The target is a DUF5615 domain-containing protein from Alphaproteobacteria.

Target sequence: MKFLIDANLPDQLTREFVDAGHECTHVETILPRYSPDTTIARIANETGAVVVSRDSDYAQFSRDGLLTAPLIWVRLGNLRRAALAAAIRSRLPAIINSIEAGERIIVIR

Starting minibinder: QKVFKYKLFGNTFEIIIDDNYITFYNADKKSIVFRVPRKGYEPYVKEEDGKKYLYIFYKDRPLKLELLQ

Predicted structure:
């Protein structure tokens, strides 16, 4: 599975997806800083990558049909980077099962 | 005009650099993903560990893209 991590999440999260056997890229490795959310959504749609973001705009894009790729919507509070990575790691099997079951927006609280 | 190729998620992207723009083009989908003004970027190619990279510097951080052979 392919994952595209938005700029509002740390680059270190890519390791959690890669360690689980997935392709993962952080948007800051491929795009200028402050690239529009619509550009990120287009890349996700065209490549089949799952968007991983804190931004509610992607949830709206999904509802409007502007984002056709799945969304992992991270709504965890202010966690330090290591705690955030651990929270994603522990939830990742369930997240992947939800995507494979056809869920389009997976909210992580 | 210079054209560079890189892979992302199994798609071939072309970075097209001319006097006015740097264009990121998905060759598999035949679509312009985004375009930035040429002014403000300093692209160059560097070989590291037998692989070629396109560096595109903007004010606050570089992009580093591994080029297809």
């Amino acid at each position: 599975m392919k994952f595209l991590i938005d700029a509002n999440l740390p680059d270190q999260l890519t390791r959690e997806f890669v360690d689980a056997g997935h392709e993962c890229t952080h948007v800051e490795t491929i795009l200028p800083r402050y690239s529009p959310d619509t550009t990120i959504a287009r890349i996700a749609n065209e490549t089949g990558a799952v968007v991983v973001s804190r931004d509610s705009d992607y949830a709206q894009f999904s509802r409007d049909g502007l984002l056709t790729a799945p969304l992992i919507w991270v709504r965890l509070g202010n966690l330090r980077r290591a705690a955030l990575a651990a929270a994603i790691r522990s939830r990742l099997p369930a997240i992947i099962n939800s995507i494979e079951a056809g869920e389009r927006i997976i909210v992580i609280r | 005009q210079k054209v560079f190729k890189y892979k992302l998620f199994g798609n071939t992207f072309e970075i097209i650099i001319d006097d006015n723009y740097i264009t990121f083009y998905n060759a598999d989908k035949k679509s312009i993903v985004f375009r930035v003004p040429r002014k403000g970027y300093e692209p160059y190619v560097k070989e590291e560990d037998g692989k070629k990279y396109l560096y595109i510097f903007y004010k606050d951080r570089p992009l580093k893209l591994e080029l297809l052979q």

Every structure here is computed, and every verdict on binding comes from those predicted interfaces rather than from measurement.

What happens when the binder takes Asn11 to Tyr, Phe13 to Ala, Phe24 to Trp and Val36 to Ala? Asn11 and Phe13, on its second strand, rest against the target's Thr47. Phe24 grazes target Ile30, and Val36 has no steady partner. The combination is predicted to be very harmful, so the starting design remains the baseline. No reliable pose emerges, leaving no contacts to reveal which swap is responsible.

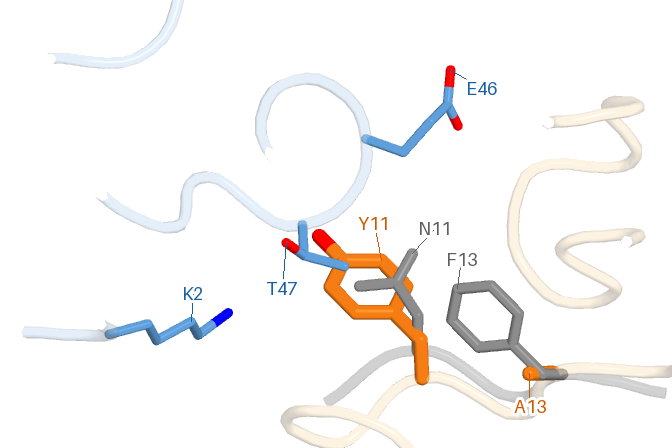
Asn11 to Tyr and Phe13 to Ala near target Lys2, Glu46 and Thr47, with old side chains gray, new ones orange and target residues blue. Each close-up shows one of several predicted models, with close polar atoms joined by dashes; only those that persist from model to model count as bonds in the text.

How about Leu8 to Ile, Val33 to Leu and Phe34 to Leu? On the binder's first strand, Leu8 touches target Thr25 and Ile30. On the fourth, Val33 meets target Ile43, and Phe34 covers target Leu31, Pro32 and Thr39. This design is predicted to bind better and becomes the baseline. Ile8 lies against target Ile30 and Ile43, and Leu34 against target Pro32 and Pro36. Leu33 packs against the target's Arg42 and Ile43 and makes a backbone hydrogen bond to its Thr39. The strand may fit that helix more closely, though no single swap can be credited.

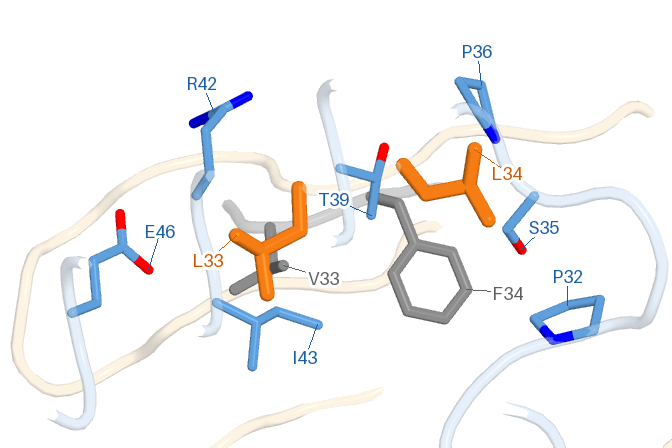
Phe34 to Leu and Val33 to Leu beside target Pro32, Pro36, Thr39, Arg42 and Ile43.

What does Asn11 to Leu do alone? The binder's asparagine sits against target Thr47. The swap is predicted to be harmful and is dropped. Leucine keeps that contact, while nearby binder Phe9 loses target Phe3. A small polar side chain may suit this spot better than a greasy one.

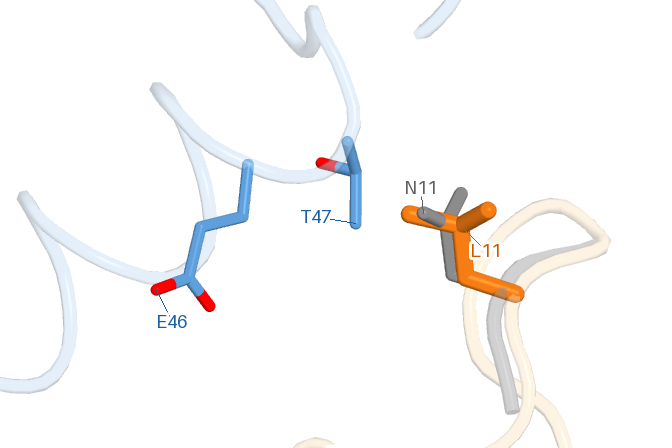
Asn11 to Leu next to target Glu46 and Thr47.

Does Leu63 to Ile matter? This residue on the binder's seventh strand lies along the target from Thr29 to Pro32. The variant is predicted to bind better and is carried forward. Ile63 keeps target Ile30, Leu31 and Pro32, and its neighbor Lys64 gains a backbone-to-backbone hydrogen bond with target Thr29. Isoleucine branches close to the backbone and favors strands, so it may hold this one in position for that bond.

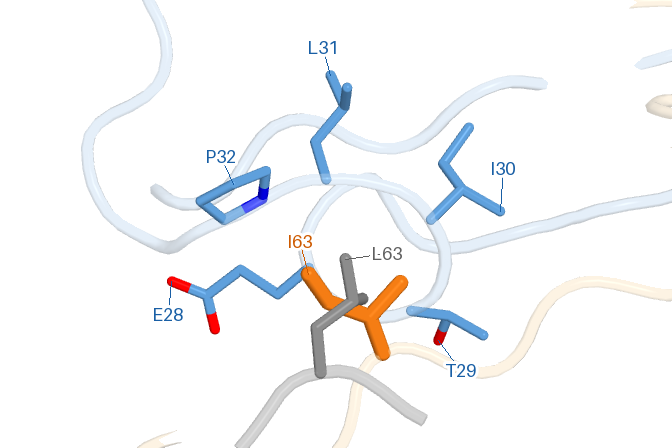
Leu63 to Ile along the target stretch from Glu28 to Pro32.

What comes of Lys29 to Arg with Ile32 to Gln? Binder Lys29, in a loop, has no steady target contact, and Ile32, on the fourth strand, hydrogen-bonds to target Arg42 through its backbone. The pair is predicted to be helpful and joins the baseline. Arg29 still has no steady partner and Gln32 keeps the same bond, so the contacts don't explain the gain.

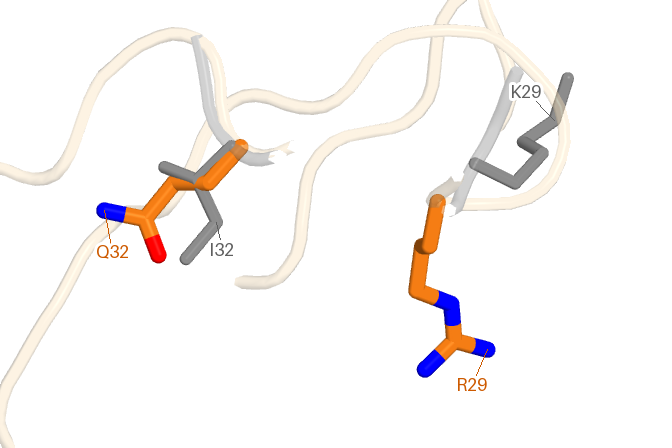
Ile32 to Gln and Lys29 to Arg, with no target residue close enough to be drawn.

How does the binder respond to Phe9 to Leu, Phe13 to Leu, Phe24 to Ile and Arg61 to Lys? Its loop residue Phe9 fills a target patch that includes Lys2, Phe3, Glu23 through Thr25, Thr47 and Ala49. Phe13 touches target Ile43, Glu46 and Thr47, Phe24 meets target Leu31 and Pro32, and Arg61 forms salt bridges with target Asp11 and Glu28. The design is predicted to bind far worse and is set aside. Leu9 no longer reaches target Phe3, Thr47 or Ala49, Leu13 loses steady contact, and Ile24 and Lys61 only brush the surface. The smaller side chains probably leave gaps, and the salt bridges are gone too.

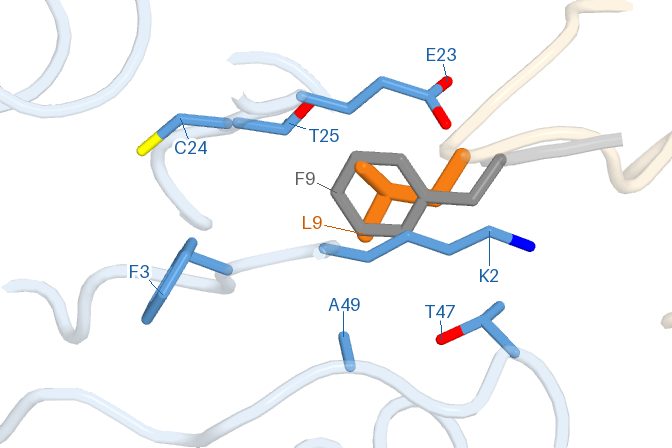
Phe9 to Leu among target Lys2, Phe3, Glu23, Cys24, Thr25, Thr47 and Ala49.

What about Asn11 to Leu, Phe24 to Trp and Phe57 to Lys? Binder Asn11 now hydrogen-bonds to the backbone of target Glu46 besides touching Thr47. Phe24, on the third strand, lies on target Leu31 and Pro32, while Phe57 has no steady target contact. These swaps are predicted to be very harmful, and none is kept. Trp24 adds a hydrogen bond to the backbone of target Ile30, but Leu11 loses the one to Glu46. Leu11 is a suspect given its earlier showing, though losing the ring at 57 could also unsettle the binder's fold.

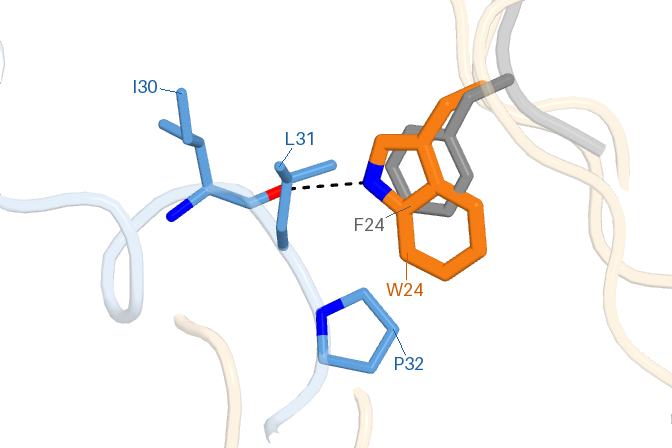
Phe24 to Trp beside target Ile30, Leu31 and Pro32.

Where do Asn26 to Tyr, Leu33 to Glu and Lys64 to Thr lead? On the binder's third strand, Asn26 skims target Glu46. Leu33 holds target Thr39 and Arg42, and Lys64 pairs its backbone with target Thr29. Binding is predicted to be much worse, so the baseline stands. Thr64 keeps the backbone bond and Tyr26 reaches target Leu31, Thr39 and Ile43. But Glu33 loses steady contact, and binder Ser31 and Gln32 both let go of target Arg42. The new bulk or the new charge may push the fourth strand off the helix.

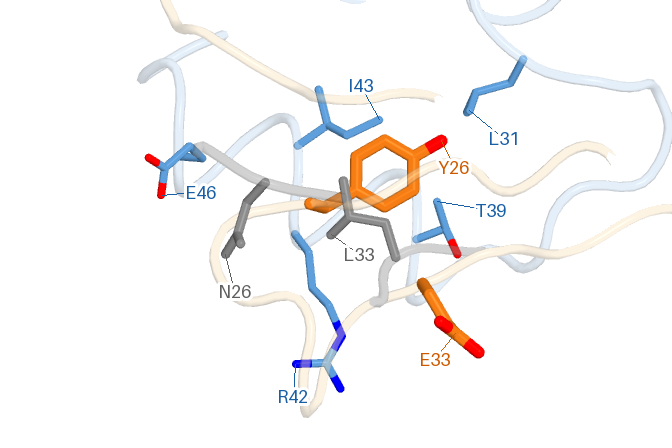
Asn26 to Tyr and Leu33 to Glu near target Leu31, Thr39, Arg42, Ile43 and Glu46.

How does Asn11 to Leu fare alone on this baseline? The binder's asparagine touches target Thr47 and bonds to the backbone of target Glu46. The swap is predicted to be very harmful and is discarded. Leucine contacts both residues, but its side chain cannot hydrogen-bond, and binder Phe13 slips off target Ile43 and Glu46. Losing a polar anchor may be why the cost is steeper this time.

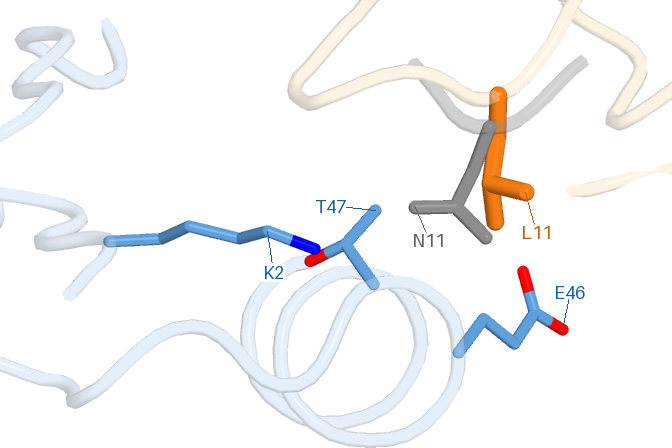
Asn11 to Leu with target Lys2, Glu46 and Thr47.

What if Phe24 to Trp comes with Gln32 to Glu? Binder Phe24 rests on target Leu31 and Pro32, and Gln32 makes its backbone bond to target Arg42. The pair is predicted to bind worse and is not adopted. Both contacts survive, and Trp24 again bonds to the backbone of target Ile30. Elsewhere, binder Asn11 and Phe13 lose their hold on target Glu46, so the larger ring may shift how the binder sits.

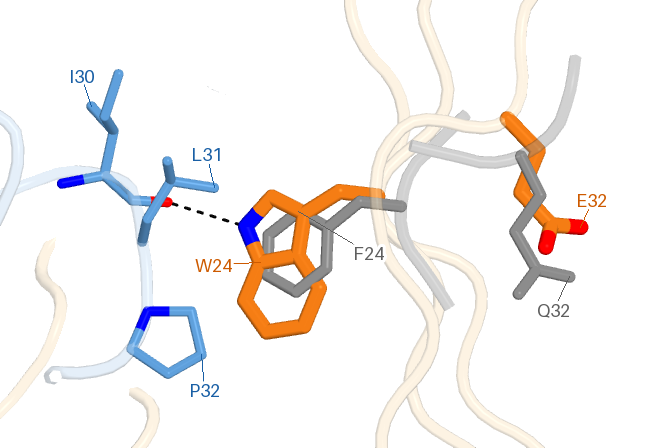
Phe24 to Trp and Gln32 to Glu, shown with target Ile30, Leu31 and Pro32.

What does returning Ile8 to Leu do? The binder's isoleucine contacts target Ile30 and Thr47. The swap is predicted to be harmless, with no clear gain, and Ile8 stays. Leucine keeps target Ile30 and trades Thr47 for Thr25. Either hydrophobic shape seems to serve here.

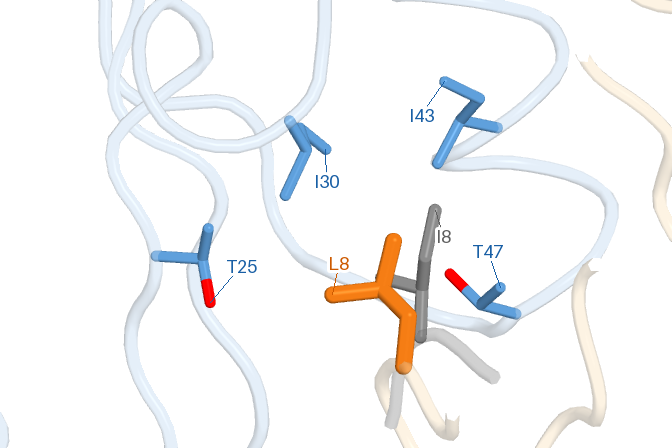
Ile8 to Leu among target Thr25, Ile30, Ile43 and Thr47.

And Gln32 to Glu by itself? The binder's glutamine meets target Arg42 through its backbone. This too is predicted to be harmless, and the baseline is unchanged. Glutamate makes the same bond, which needs no particular side chain. That points to Trp24, alone or in combination with Glu32, as the source of the earlier pair's loss.

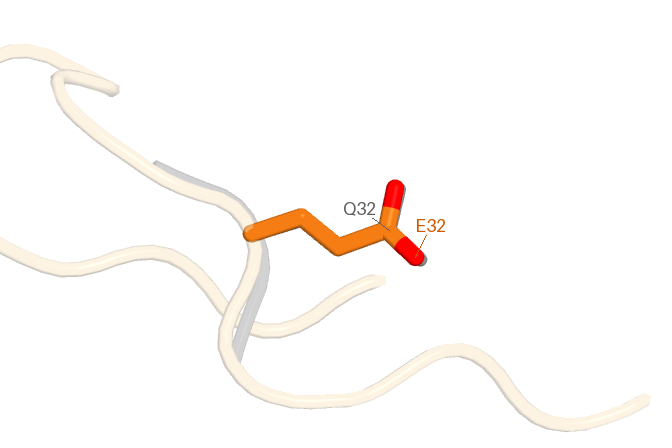
Gln32 to Glu, with no target residue near enough to appear.

What follows from Phe9 to Leu, Phe13 to Trp, Asn26 to Lys and Ser31 to Asp? Binder Phe9 fills its broad patch, and Phe13 lies on target Ile43, Glu46 and Thr47. Asn26 grazes target Glu46, and Ser31 hydrogen-bonds to target Arg42. The variant is predicted to bind far worse and is left behind. Trp13 keeps the old contacts, while Lys26 and Asp31 form salt bridges with target Glu46 and Arg42, respectively. Leu9, however, misses target Phe3, Cys24 and Ala49. Surface charge pairs may be poor compensation for that packing, although the swaps cannot be separated.

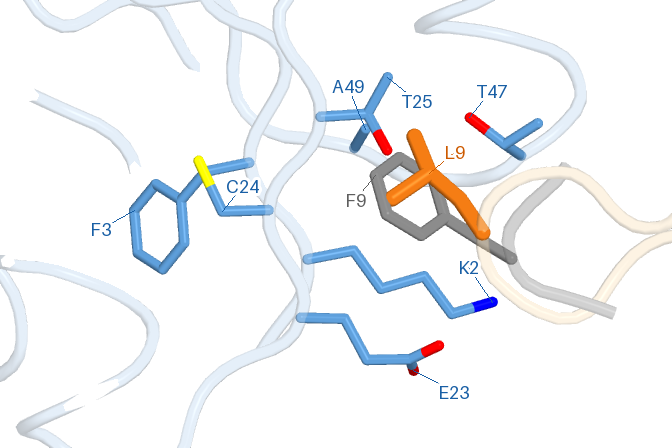
Phe9 to Leu against target Lys2, Phe3, Glu23, Cys24, Thr25, Thr47 and Ala49.

How do Asn11 to Val and Ile63 to Leu play out? Binder Asn11 engages target Glu46 and Thr47, and Ile63 covers target Ile30 through Pro32. Together they are predicted to be harmful, so neither stays. Val11 touches Thr47 without the hydrogen bond to Glu46. Leu63 regains target Thr29, but binder Arg61 loses its salt bridge to target Asp11. Both swaps run against preferences seen earlier, so both may contribute.

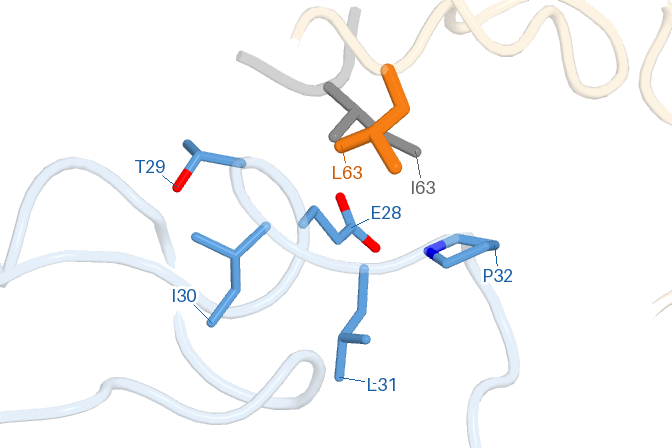
Ile63 to Leu beside target Glu28, Thr29, Ile30, Leu31 and Pro32.

What is the effect of Val3 to Ile, Ile8 to Leu, Phe24 to Trp and Arg61 to His? Binder Val3 has no steady target contact, Ile8 touches target Ile30 and Thr47, and Phe24 lies on target Leu31 and Pro32. Arg61, on the seventh strand, pairs with target Asp11 and Glu28. The design is predicted to bind better, and all these swaps enter the baseline.

Ile3 stays out of contact, Leu8 meets target Thr25 and Ile30, and Trp24 bonds to the backbone of Ile30. His61 gives up the salt bridges, instead hydrogen-bonding to the backbone of target Glu28 and packing against it and target Arg33. A largely uncharged ring may sit more comfortably beside that arginine. Still, the credit belongs to the set: Leu8 alone made no difference, and Trp24 has appeared in weaker designs.

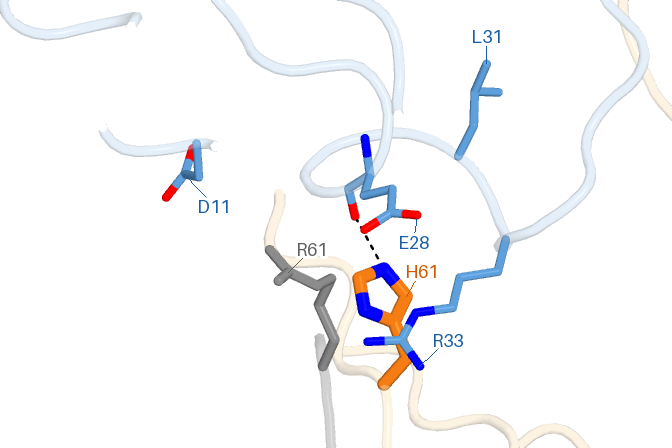
Arg61 to His near target Asp11, Glu28, Leu31 and Arg33.

What does Asn11 to Leu do in this new setting? The binder's asparagine now touches only target Thr47. The variant is predicted to bind worse, and Asn11 stays. Leu11 packs against target Glu46 and Thr47, while binder Arg29 loses a hydrogen bond it has been making to the Glu46 backbone. Asn11 had no such bond of its own to lose, so the broader problem may be a hydrophobic group crowding a polar spot.

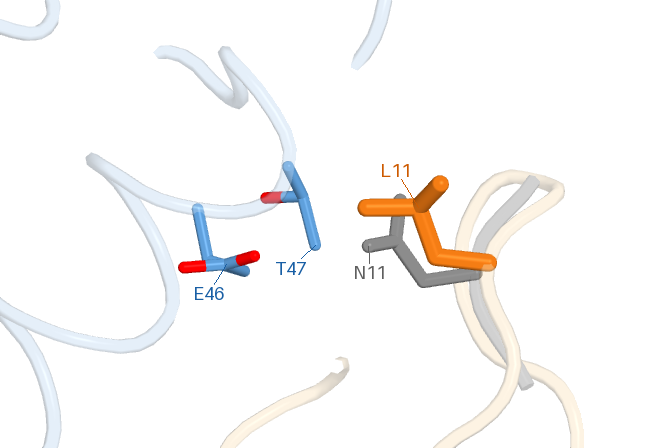
Asn11 to Leu alongside target Glu46 and Thr47.

How about Phe9 to Lys, Leu33 to Phe and Lys64 to Glu? Binder Phe9 occupies its patch, now including target Leu4, and makes a backbone bond to target Lys2. Leu33 holds target Thr39, Arg42 and Ile43, and Lys64 pairs with the backbone of target Thr29. The set is predicted to be very harmful and is dropped. It yields no dependable pose to inspect. Putting a positive charge into a partly hydrophobic patch beside the target's Lys2 is one plausible cause.

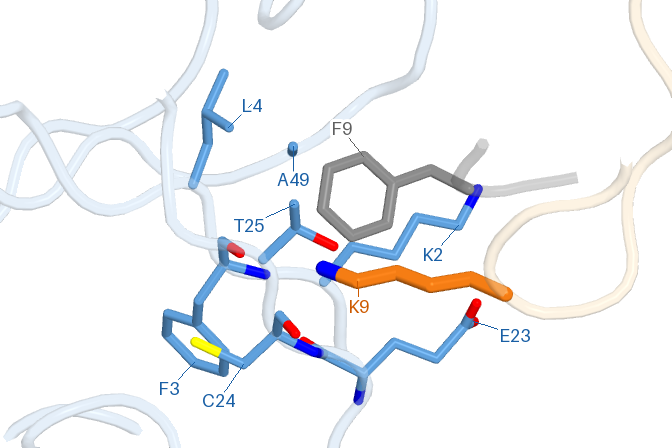
Phe9 to Lys, with the variant laid onto the baseline's pose, near target Lys2, Phe3, Leu4, Glu23, Cys24, Thr25 and Ala49.

What happens when Arg38 to Lys accompanies Asn11 to Leu? Binder Arg38 lies in a loop without a steady target partner, and Asn11 touches target Thr47. The pair is predicted to bind far worse, leaving the baseline in place. Leu11 again meets target Glu46 and Thr47, and binder Arg29 again loses its hydrogen bond. Binder Leu8 also comes off target Ile30. Lys38 makes no steady contact, so any part it plays in the steeper drop is probably indirect.

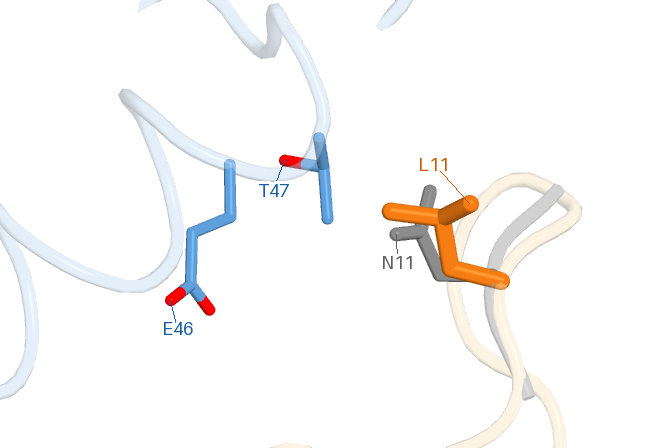
Asn11 to Leu facing target Glu46 and Thr47.

What do Gln32 to Ile, Lys59 to Arg and Leu65 to Thr bring? Binder Gln32 has its backbone bond to target Arg42, Lys59 brushes target Arg33, and Leu65, on the seventh strand, packs against target Ile30. The swaps are predicted to be very harmful and are not kept. Ile32 preserves the bond, Arg59 has no steady partner, and Thr65 leaves Ile30 and only grazes target Thr29. Binder His61 also loses target Glu28. Less hydrophobic cover on Ile30 may loosen the strand, though the other swaps could share the blame.

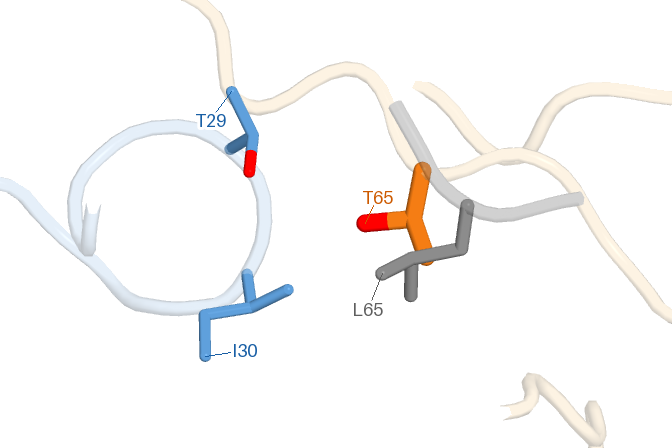
Leu65 to Thr beside target Thr29 and Ile30.

The best design overall is the baseline that brought in His61, and it is predicted to bind far better than the start, with a confidently modelled interface. It carries Val3 to Ile, Phe24 to Trp, Lys29 to Arg, Ile32 to Gln, Val33 to Leu, Phe34 to Leu, Arg61 to His and Leu63 to Ile.

Final minibinder: QKIFKYKLFGNTFEIIIDDNYITWYNADRKSQLLRVPRKGYEPYVKEEDGKKYLYIFYKDHPIKLELLQ

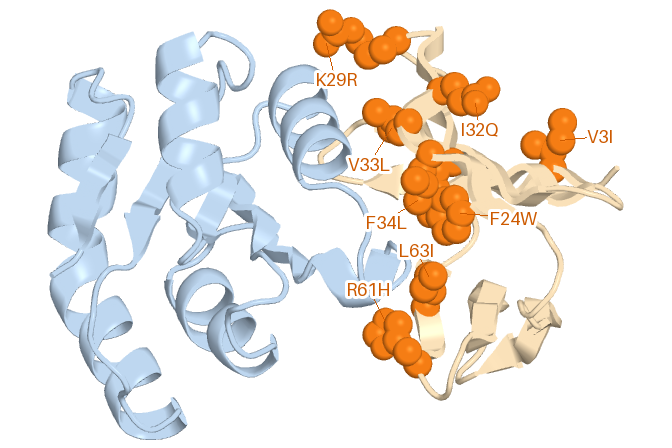
The whole final complex, with the target pale blue, the binder pale orange and side chains that differ from the start as orange spheres.

For this target, the predictions favor hydrophobic cover over its Ile30, Leu31 and Pro32. On the binder, that means Leu or Ile at 8, an aromatic ring at 24, Leu at 34 and 65, and Ile rather than Leu at 63, next to the backbone bond from 64 to target Thr29. Trp24 and His61 add hydrogen bonds to the target's backbone, though their support comes only as part of a set. The patch around target Lys2, Phe3, Cys24 and Ala49 appears to want Phe at binder position 9.

Along the target helix from Thr39 to Thr47, the predictions favor Leu33 and Phe13 for packing, with polar Asn26, Arg29 and Ser31 around the target's Arg42 and Glu46. Binder position 32 works through its backbone and accepts Gln or Glu. The clearest thing to avoid is replacing binder Asn11 with a hydrophobic residue. Designs that shrink or charge position 9, put Glu or Phe at 33, or put Thr at 65 are also predicted to bind far worse, although those swaps always came with others.